# Reading a minibinder interface, variant by variant

The starting design is a 70-residue minibinder with four strands and a helix. Its strands lie against a largely helical patch of the NAD(P)(+)--arginine ADP-ribosyltransferase from Rotaria socialis. Every structure here is predicted, and each effect on binding is a computed judgment of the modelled interface, not a measurement.

Target sequence: MAYESAKAIWWYTRESFLYRVMNKALRVRNTELIFLFRTVIRDIYEQLLAHQCQKCVTVYRGQILSIVEYKKLQESRGSIISLNSFLSTSLNRKIAERFVQQNMYLCASGDYVVAIFEIEADPTVVCMNNDKTKNRRPFAQIDELSYYCGEESEVLFMLGSIFRLNEISGDQASSSSSSADATMSIIRMTLCSDHDSDLKQLKGVHYA

Starting binder sequence: MRADAVYLRYDGGFNLDEVEGDSEEEIERKLRRIAEEINREAKSPKERVYKIIGFFYDENDEITIKEYLV

Predicted structure:
């Protein structure tokens, strides 16, 4: 099918070609592919900007973390983190809860933690005085743009969005705690602007 | 075996596809056939495909990239 800029998010959410290639393309050195991905990223940016959420939202994401990744997050409490990917979330907490339930079996080995990210996103952080030209990292509900036609109440955050890590619930000392739910965590974050005074403590989080 | 493909056109546009086959050779034949179909429908020389970039996945989801001139 021919790529169209108006379908950038539709192609991205299809979880087939574009998702796989873009998530692995950082290692690609082909000039034509680099230009193509910049075009797709720009088109996603323009769609997110055009549909920017106008009210504060609380959104949720279920995530599998390696124990190494989880410990890095625990060490970063109170710090600013940047996600090196587009972040897909839902207004419906139950979607994140279902993901955790479906993946809890991975925690039996002790190598993984399942978590629910709870994110507060205030559009005033990215939209100063409703000036869209200054919004570099938009976030939008993409139900009408998605391949899945809004089945998940999806909110998509622009590549490189920045968050303050406020709290990790269930953060017990794993060596001294025997709680059956010690491998499940609630991770609370707040969307930050590029001008946050704490950017010097910035830490990157990478995931597929 | 599975591959993703980008069909690059002279006008700077592109087409996307996903194909399966028993070998890279079979997949290349499928990709070239699709490029020919796109070119038969092209309204001008600038709408024609000049290159195909194939993304081939191994058992560990590692990507090998191959380019085909049309």

In strand 2, binder Phe14 and Leu16 pair backbones with target Tyr3 and Met1. Binder Val6, Ile53 and Phe55 cover a hydrophobic patch formed by target Phe17, Val21, Leu33 and Leu36. Nearby, binder Tyr50 and Lys51 engage target Glu32, while strand 4 runs past target Lys24, Val28 and Asn30. This design is the first lead.

## Variant 1

Q: What follows from I38L in the helix, with D61G and I65L in strand 4?

A: Affinity is expected to stay about the same. Binder position 38 has no steady target contact either way, Gly61 only grazes target Lys24, and position 65 trades target Val28 for Leu33. Binder Tyr57 gains a hydrogen bond to target Arg20, but binder Ile63 leaves Lys24. These exchanges may cancel, and the starting design stays.

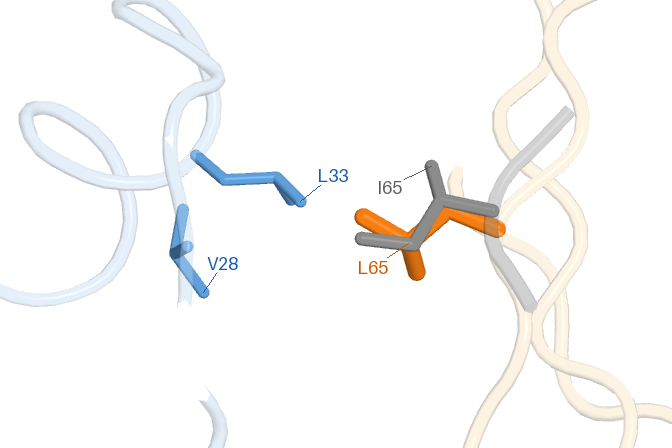
I65L beside target Val28 and Leu33, with the old side chain gray, the new one orange and target residues blue. Throughout, dashed lines are the polar contacts of just the one model drawn; the description keeps to bonds found in a majority of the models.

## Variant 2

Q: How does the binder take D4W in strand 1 and N15E in strand 2?

A: The pair is expected to reduce affinity and is dropped. Binder Asp4 rests on target Phe17, and binder Asn15 on target Met1 and Ala2. The variant has no reliable pose, so added bulk at 4 and added charge at 15 both remain suspects.

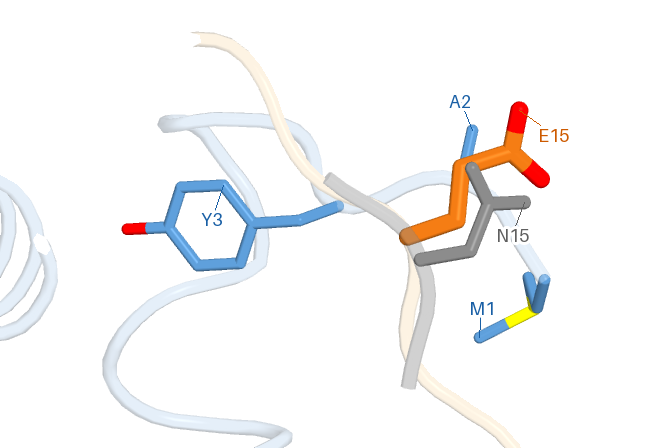
N15E near target Met1, Ala2 and Tyr3.

## Variant 3

Q: What does I53Y alone do in strand 3?

A: It is expected to enhance affinity greatly. Binder Ile53 touches only target Leu33. Tyrosine keeps that contact, reaches target Asn30 and Glu32, and hydrogen-bonds to Glu32. A ring tipped with a hydroxyl seems well suited to this boundary between hydrophobic and charged surface. Binder Val6 loses target Leu36 and binder Glu67 loses its hydrogen bond to Asn30, yet this variant becomes the current lead.

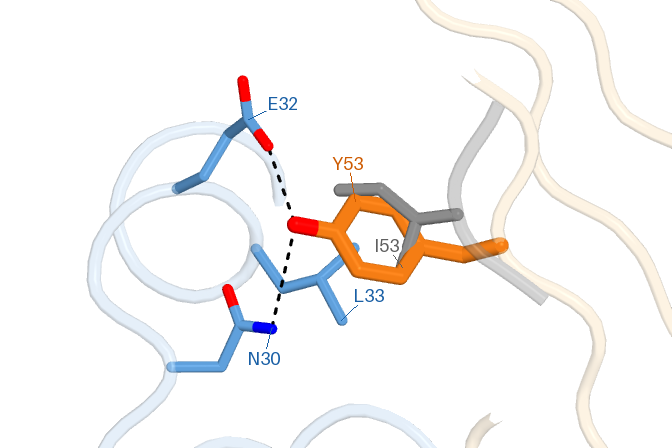
I53Y among target Asn30, Glu32 and Leu33.

## Variant 4

Q: What comes of L16S in strand 2 together with Y50R in strand 3?

A: Enhanced affinity is expected. Binder Ser16 gives up leucine's contact with target Tyr3, but keeps the backbone pairing with Met1 and adds a hydrogen bond to Trp11. Binder Arg50 replaces a hydrogen bond to target Glu32 with a salt bridge. Binder Phe14 also gains target Trp11 and Val40. Either new polar interaction could be responsible, and both replacements enter the current lead.

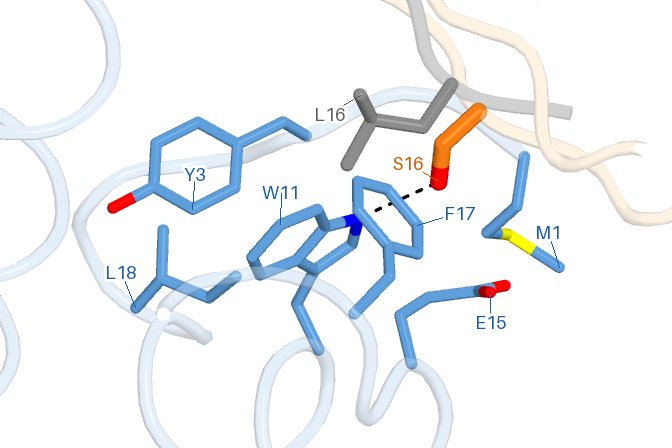
L16S with target Met1, Tyr3, Trp11 and Phe17.

## Variant 5

Q: Does shortening a strand 4 side chain with I63V matter?

A: Little change in affinity is expected. Binder Ile63 lies against target Arg20, Val21 and Lys24, while valine retains only Lys24. The backbone hydrogen bond to Lys24 survives, which suggests that isoleucine's extra reach contributes little. The current lead is unchanged.

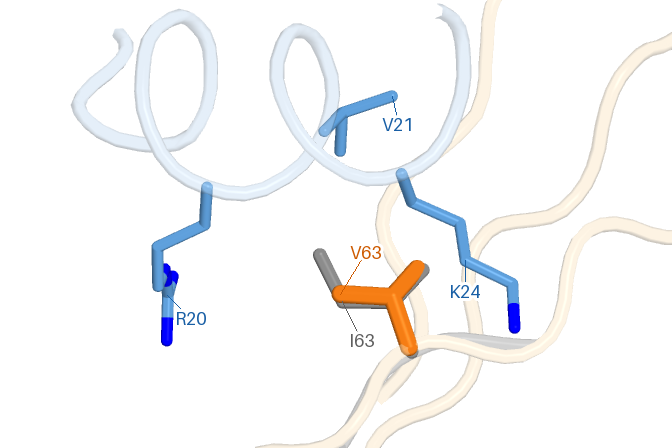
I63V beside target Arg20, Val21 and Lys24.

## Variant 6

Q: What happens with V6R in strand 1 and Y53V in strand 3?

A: They are expected to reduce affinity sharply, and neither is kept. No dependable pose emerges. Arginine would bring a charge to where binder Val6 meets target Phe17, and valine cannot supply the hydrogen bond from binder Tyr53 to target Glu32. Either could be costly.

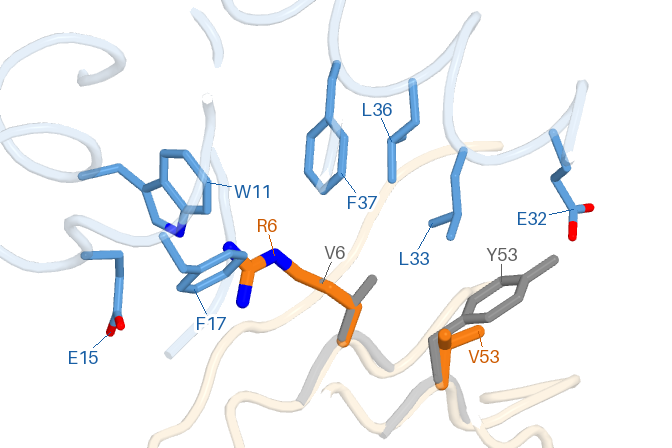
Y53V and V6R laid onto the earlier design's pose, near target Phe17, Glu32, Leu33 and Leu36.

## Variant 7

Q: How do F14M in strand 2 and Y53R in strand 3 fare?

A: A large reduction in affinity is expected, so the current lead stands. Binder Phe14 nestles among target Tyr3, Trp11, Leu36 and Val40, a pocket that flexible methionine may fill less well. Binder Arg53 could in principle pair with target Glu32, but lacks tyrosine's ring for covering Leu33. With no trustworthy pose, both explanations are tentative.

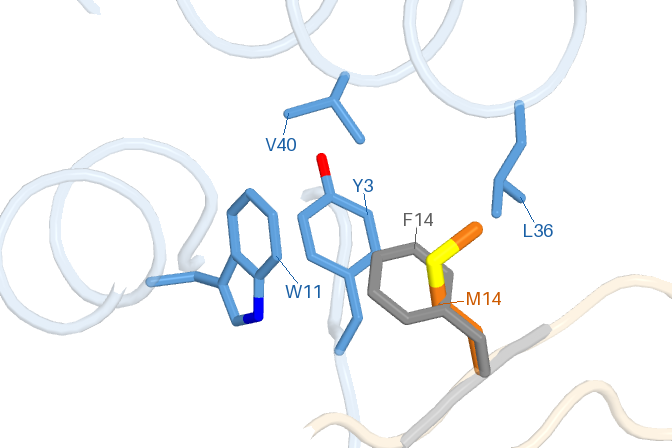
F14M laid onto the earlier design's pose, with target Tyr3, Trp11, Leu36 and Val40.

## Variant 8

Q: What if N15S and D17A in strand 2 accompany Y53I?

A: This set is expected to reduce affinity greatly and is discarded. The variant cannot be placed with confidence. In the current lead, binder Asn15 touches target Met1 and Ala2, while binder Asp17 has no steady partner. Undoing the tyrosine from variant 3 is a likely contributor, though the other replacements may add to the loss.

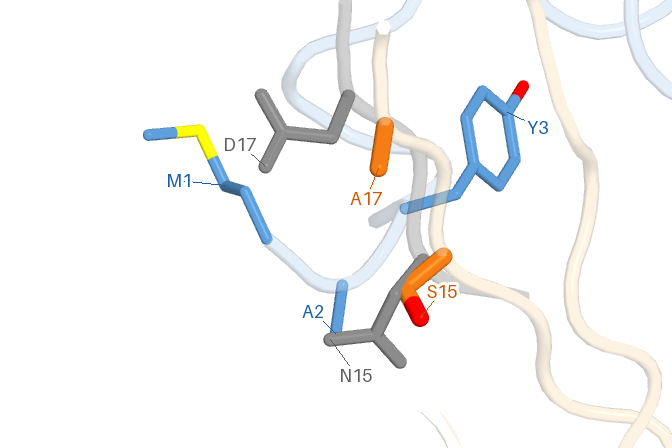
N15S and D17A near target Met1, Ala2 and Tyr3.

## Variant 9

Q: And if Y53I comes with N15H and S16L instead?

A: Affinity is expected to fall steeply, and the variant is set aside. Binder His15 adds a hydrogen bond to the backbone of target Ala2, and binder Asp4 and Glu18 form salt bridges with target Arg20. However, binder Leu16 cannot hydrogen-bond to target Trp11, Ile53 loses target Glu32, and Phe14 slips off target Trp11 and Val40. The new contacts apparently do not make up for those lost.

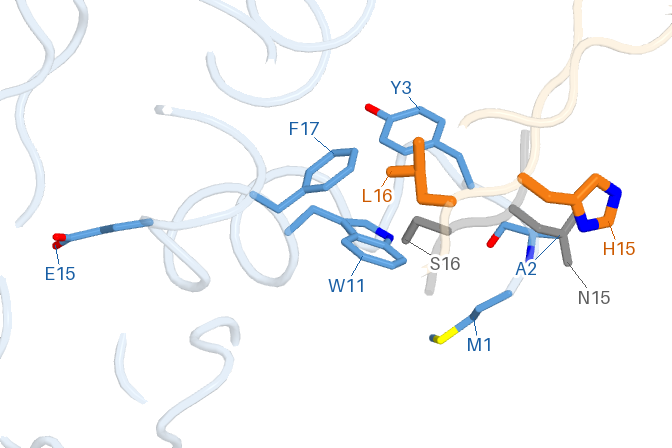
S16L and N15H with target Met1, Ala2, Tyr3, Trp11 and Phe17.

## Variant 10

Q: Where does F14Y lead when joined by E62L and I65V in strand 4?

A: Much reduced affinity is expected, and none is carried forward. There is no reliable pose to inspect. Binder Tyr14 would put a hydroxyl into a mostly hydrophobic pocket, Leu62 cannot keep glutamate's salt bridge with target Arg27, and Val65 offers less surface to target Lys24 and Leu33. Their effects cannot be separated.

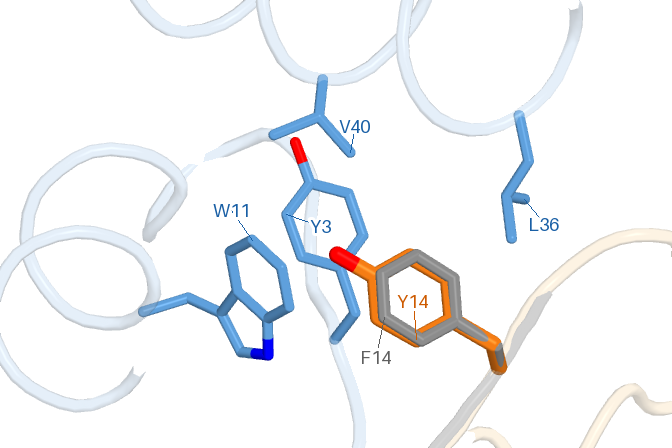
F14Y laid onto the earlier design's pose, among target Tyr3, Trp11, Leu36 and Val40.

## Variant 11

Q: What is the effect of F55L in strand 3 with E67R in strand 4?

A: The pair is expected to reduce affinity heavily, leaving the current lead in place. Binder Phe55 spans target Phe17, Val21 and Leu33, whereas binder Glu67 only brushes target Asn30. Losing the broad ring seems the likelier cause, but the pose is uncertain and the charge reversal may also matter.

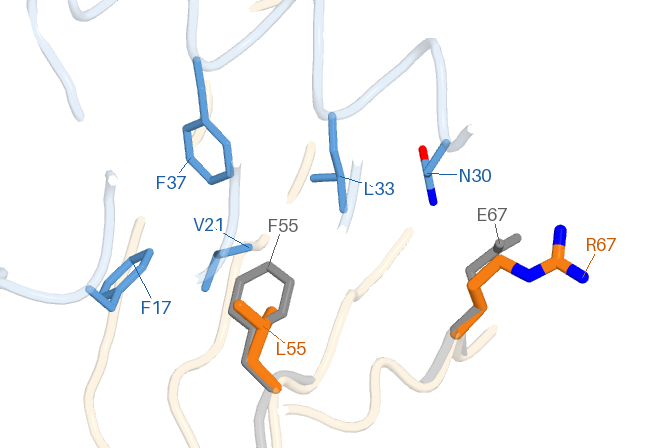
F55L and E67R laid onto the earlier design's pose, near target Phe17, Val21, Asn30 and Leu33.

## Variant 12

Q: How does the interface respond to V6W, N15M and Y57W across strands 1 to 3?

A: A large drop in affinity is expected, and all are left behind. Binder Trp6 trades target Phe17 for Leu18, Leu33, Leu36 and Phe37. Binder Met15 keeps asparagine's partners, and Trp57 adds target Phe17 to its contact with Arg20. Despite this wider packing, binder Ser16 loses its hydrogen bond to target Trp11. The bulky rings may disturb how the sheet sits.

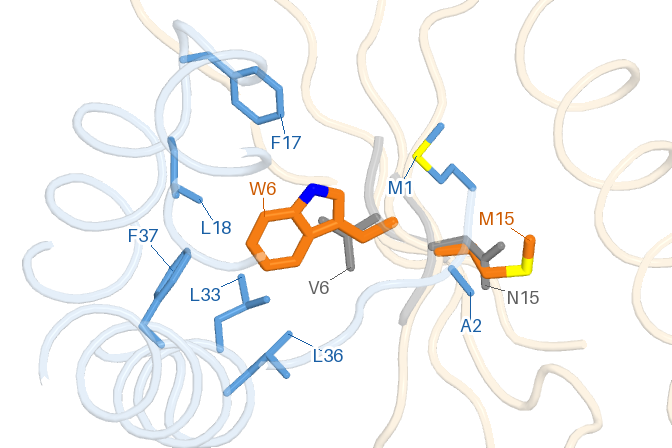
V6W and N15M with target Met1, Ala2, Phe17, Leu18, Leu33, Leu36 and Phe37.

## Variant 13

Q: What about D4Y and R9F in strand 1, plus K51H in strand 3?

A: They are expected to reduce affinity markedly and are not retained. Binder Tyr4 would remove a negative charge near target Glu15, and binder Arg9 hardly meets target Ala2 to begin with. Mostly neutral histidine, however, is a poor substitute in the salt bridge from binder Lys51 to target Glu32. No credible pose is available to show which matters.

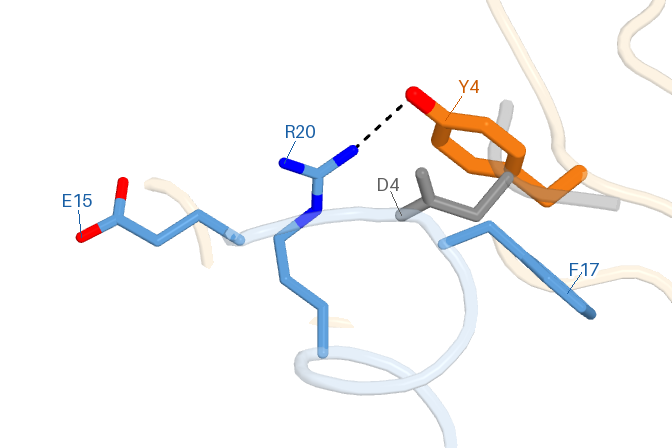
D4Y near target Glu15, Phe17 and Arg20.

## Variant 14

Q: What do D4S in strand 1 and F14W in strand 2 bring?

A: Affinity is expected to be far lower, so the current lead remains. Binder Ser4 still touches target Phe17, without aspartate's like charge near Glu15. Binder Trp14 keeps target Tyr3 and Leu36 and gains Phe37, but loses Trp11, Val40 and the backbone pairing with Tyr3. The hydrogen bond from binder Ser16 to Trp11 also goes, suggesting that the larger ring displaces strand 2.

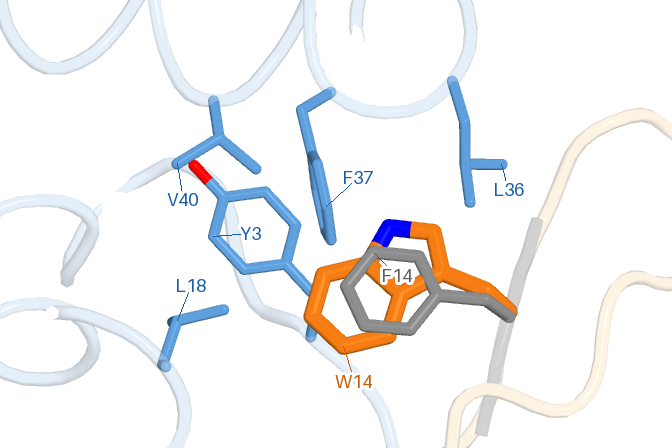
F14W, with the old binder laid onto the new pose, near target Tyr3, Leu36, Phe37 and Val40.

## Variant 15

Q: How does S16P in strand 2 work out alongside I65V?

A: The combination is expected to reduce affinity substantially and is dropped. Binder Pro16 contacts target Tyr3, Trp11 and Phe17, but loses the hydrogen bonds to Met1 and Trp11. Proline has neither a backbone NH nor a hydroxyl, which plausibly explains much of the result. Binder Val65 also shifts from target Lys24 and Leu33 to Val28, and binder Phe55 leaves Phe17.

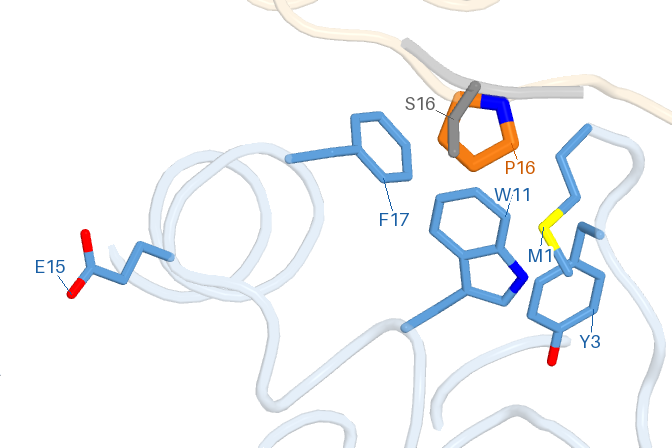
S16P with target Met1, Tyr3, Trp11 and Phe17.

## Variant 16

Q: What results from Y7F in strand 1, V19A in strand 2 and I63V in strand 4?

A: Together they are expected to enhance affinity, and all enter the current lead. Binder positions 7 and 19 have no steady target contact before or after. Binder Val63 loses target Val21 but keeps Arg20 and Lys24. Elsewhere, binder Leu8 gains target Leu36, Tyr53 regains target Asn30, and Glu62 forms a salt bridge with Lys24. Since I63V alone changed little, an indirect adjustment of the sheet is possible, but direct contacts at the replaced positions do not explain the gain.

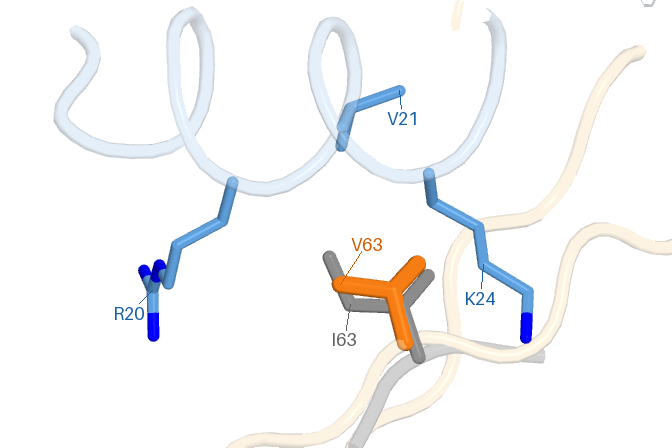
I63V next to target Arg20, Val21 and Lys24.

## What this target favors

Variant 16 is the best design overall, carrying Y7F, L16S, V19A, Y50R, I53Y and I63V. Its interface is confidently modelled, and its predicted affinity is far above that of the start.

Final binder sequence: MRADAVFLRYDGGFNSDEAEGDSEEEIERKLRRIAEEINREAKSPKERVRKIYGFFYDENDEVTIKEYLV

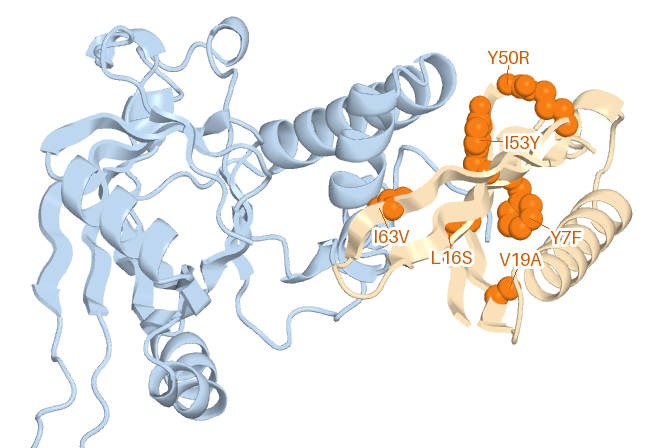
The final complex, with the target pale blue, the binder pale orange and side chains that differ from the start as orange spheres.

The predictions most clearly favor tyrosine at binder position 53, covering target Leu33 while hydrogen-bonding to Glu32. The remaining preferences rest mostly on combined replacements and are less certain. They include positive side chains at binder 50 and 51 for target Glu32, and acidic ones at 61 and 62 for target Arg20, Lys24 and Arg27.

Along strand 2, the predictions favor intact backbone pairing with target Met1 and Tyr3, phenylalanine at binder 14, and a small hydrogen-bonding residue at 16 for target Trp11. Over the hydrophobic patch, they favor valine at binder 6 and phenylalanine at 55, while 63 accepts isoleucine or valine.

They argue against giving up binder Tyr53, altering Phe14, placing proline at 16, or putting charge or great bulk at 6. Wider packing that comes with lost hydrogen bonds along strand 2 is not expected to enhance affinity.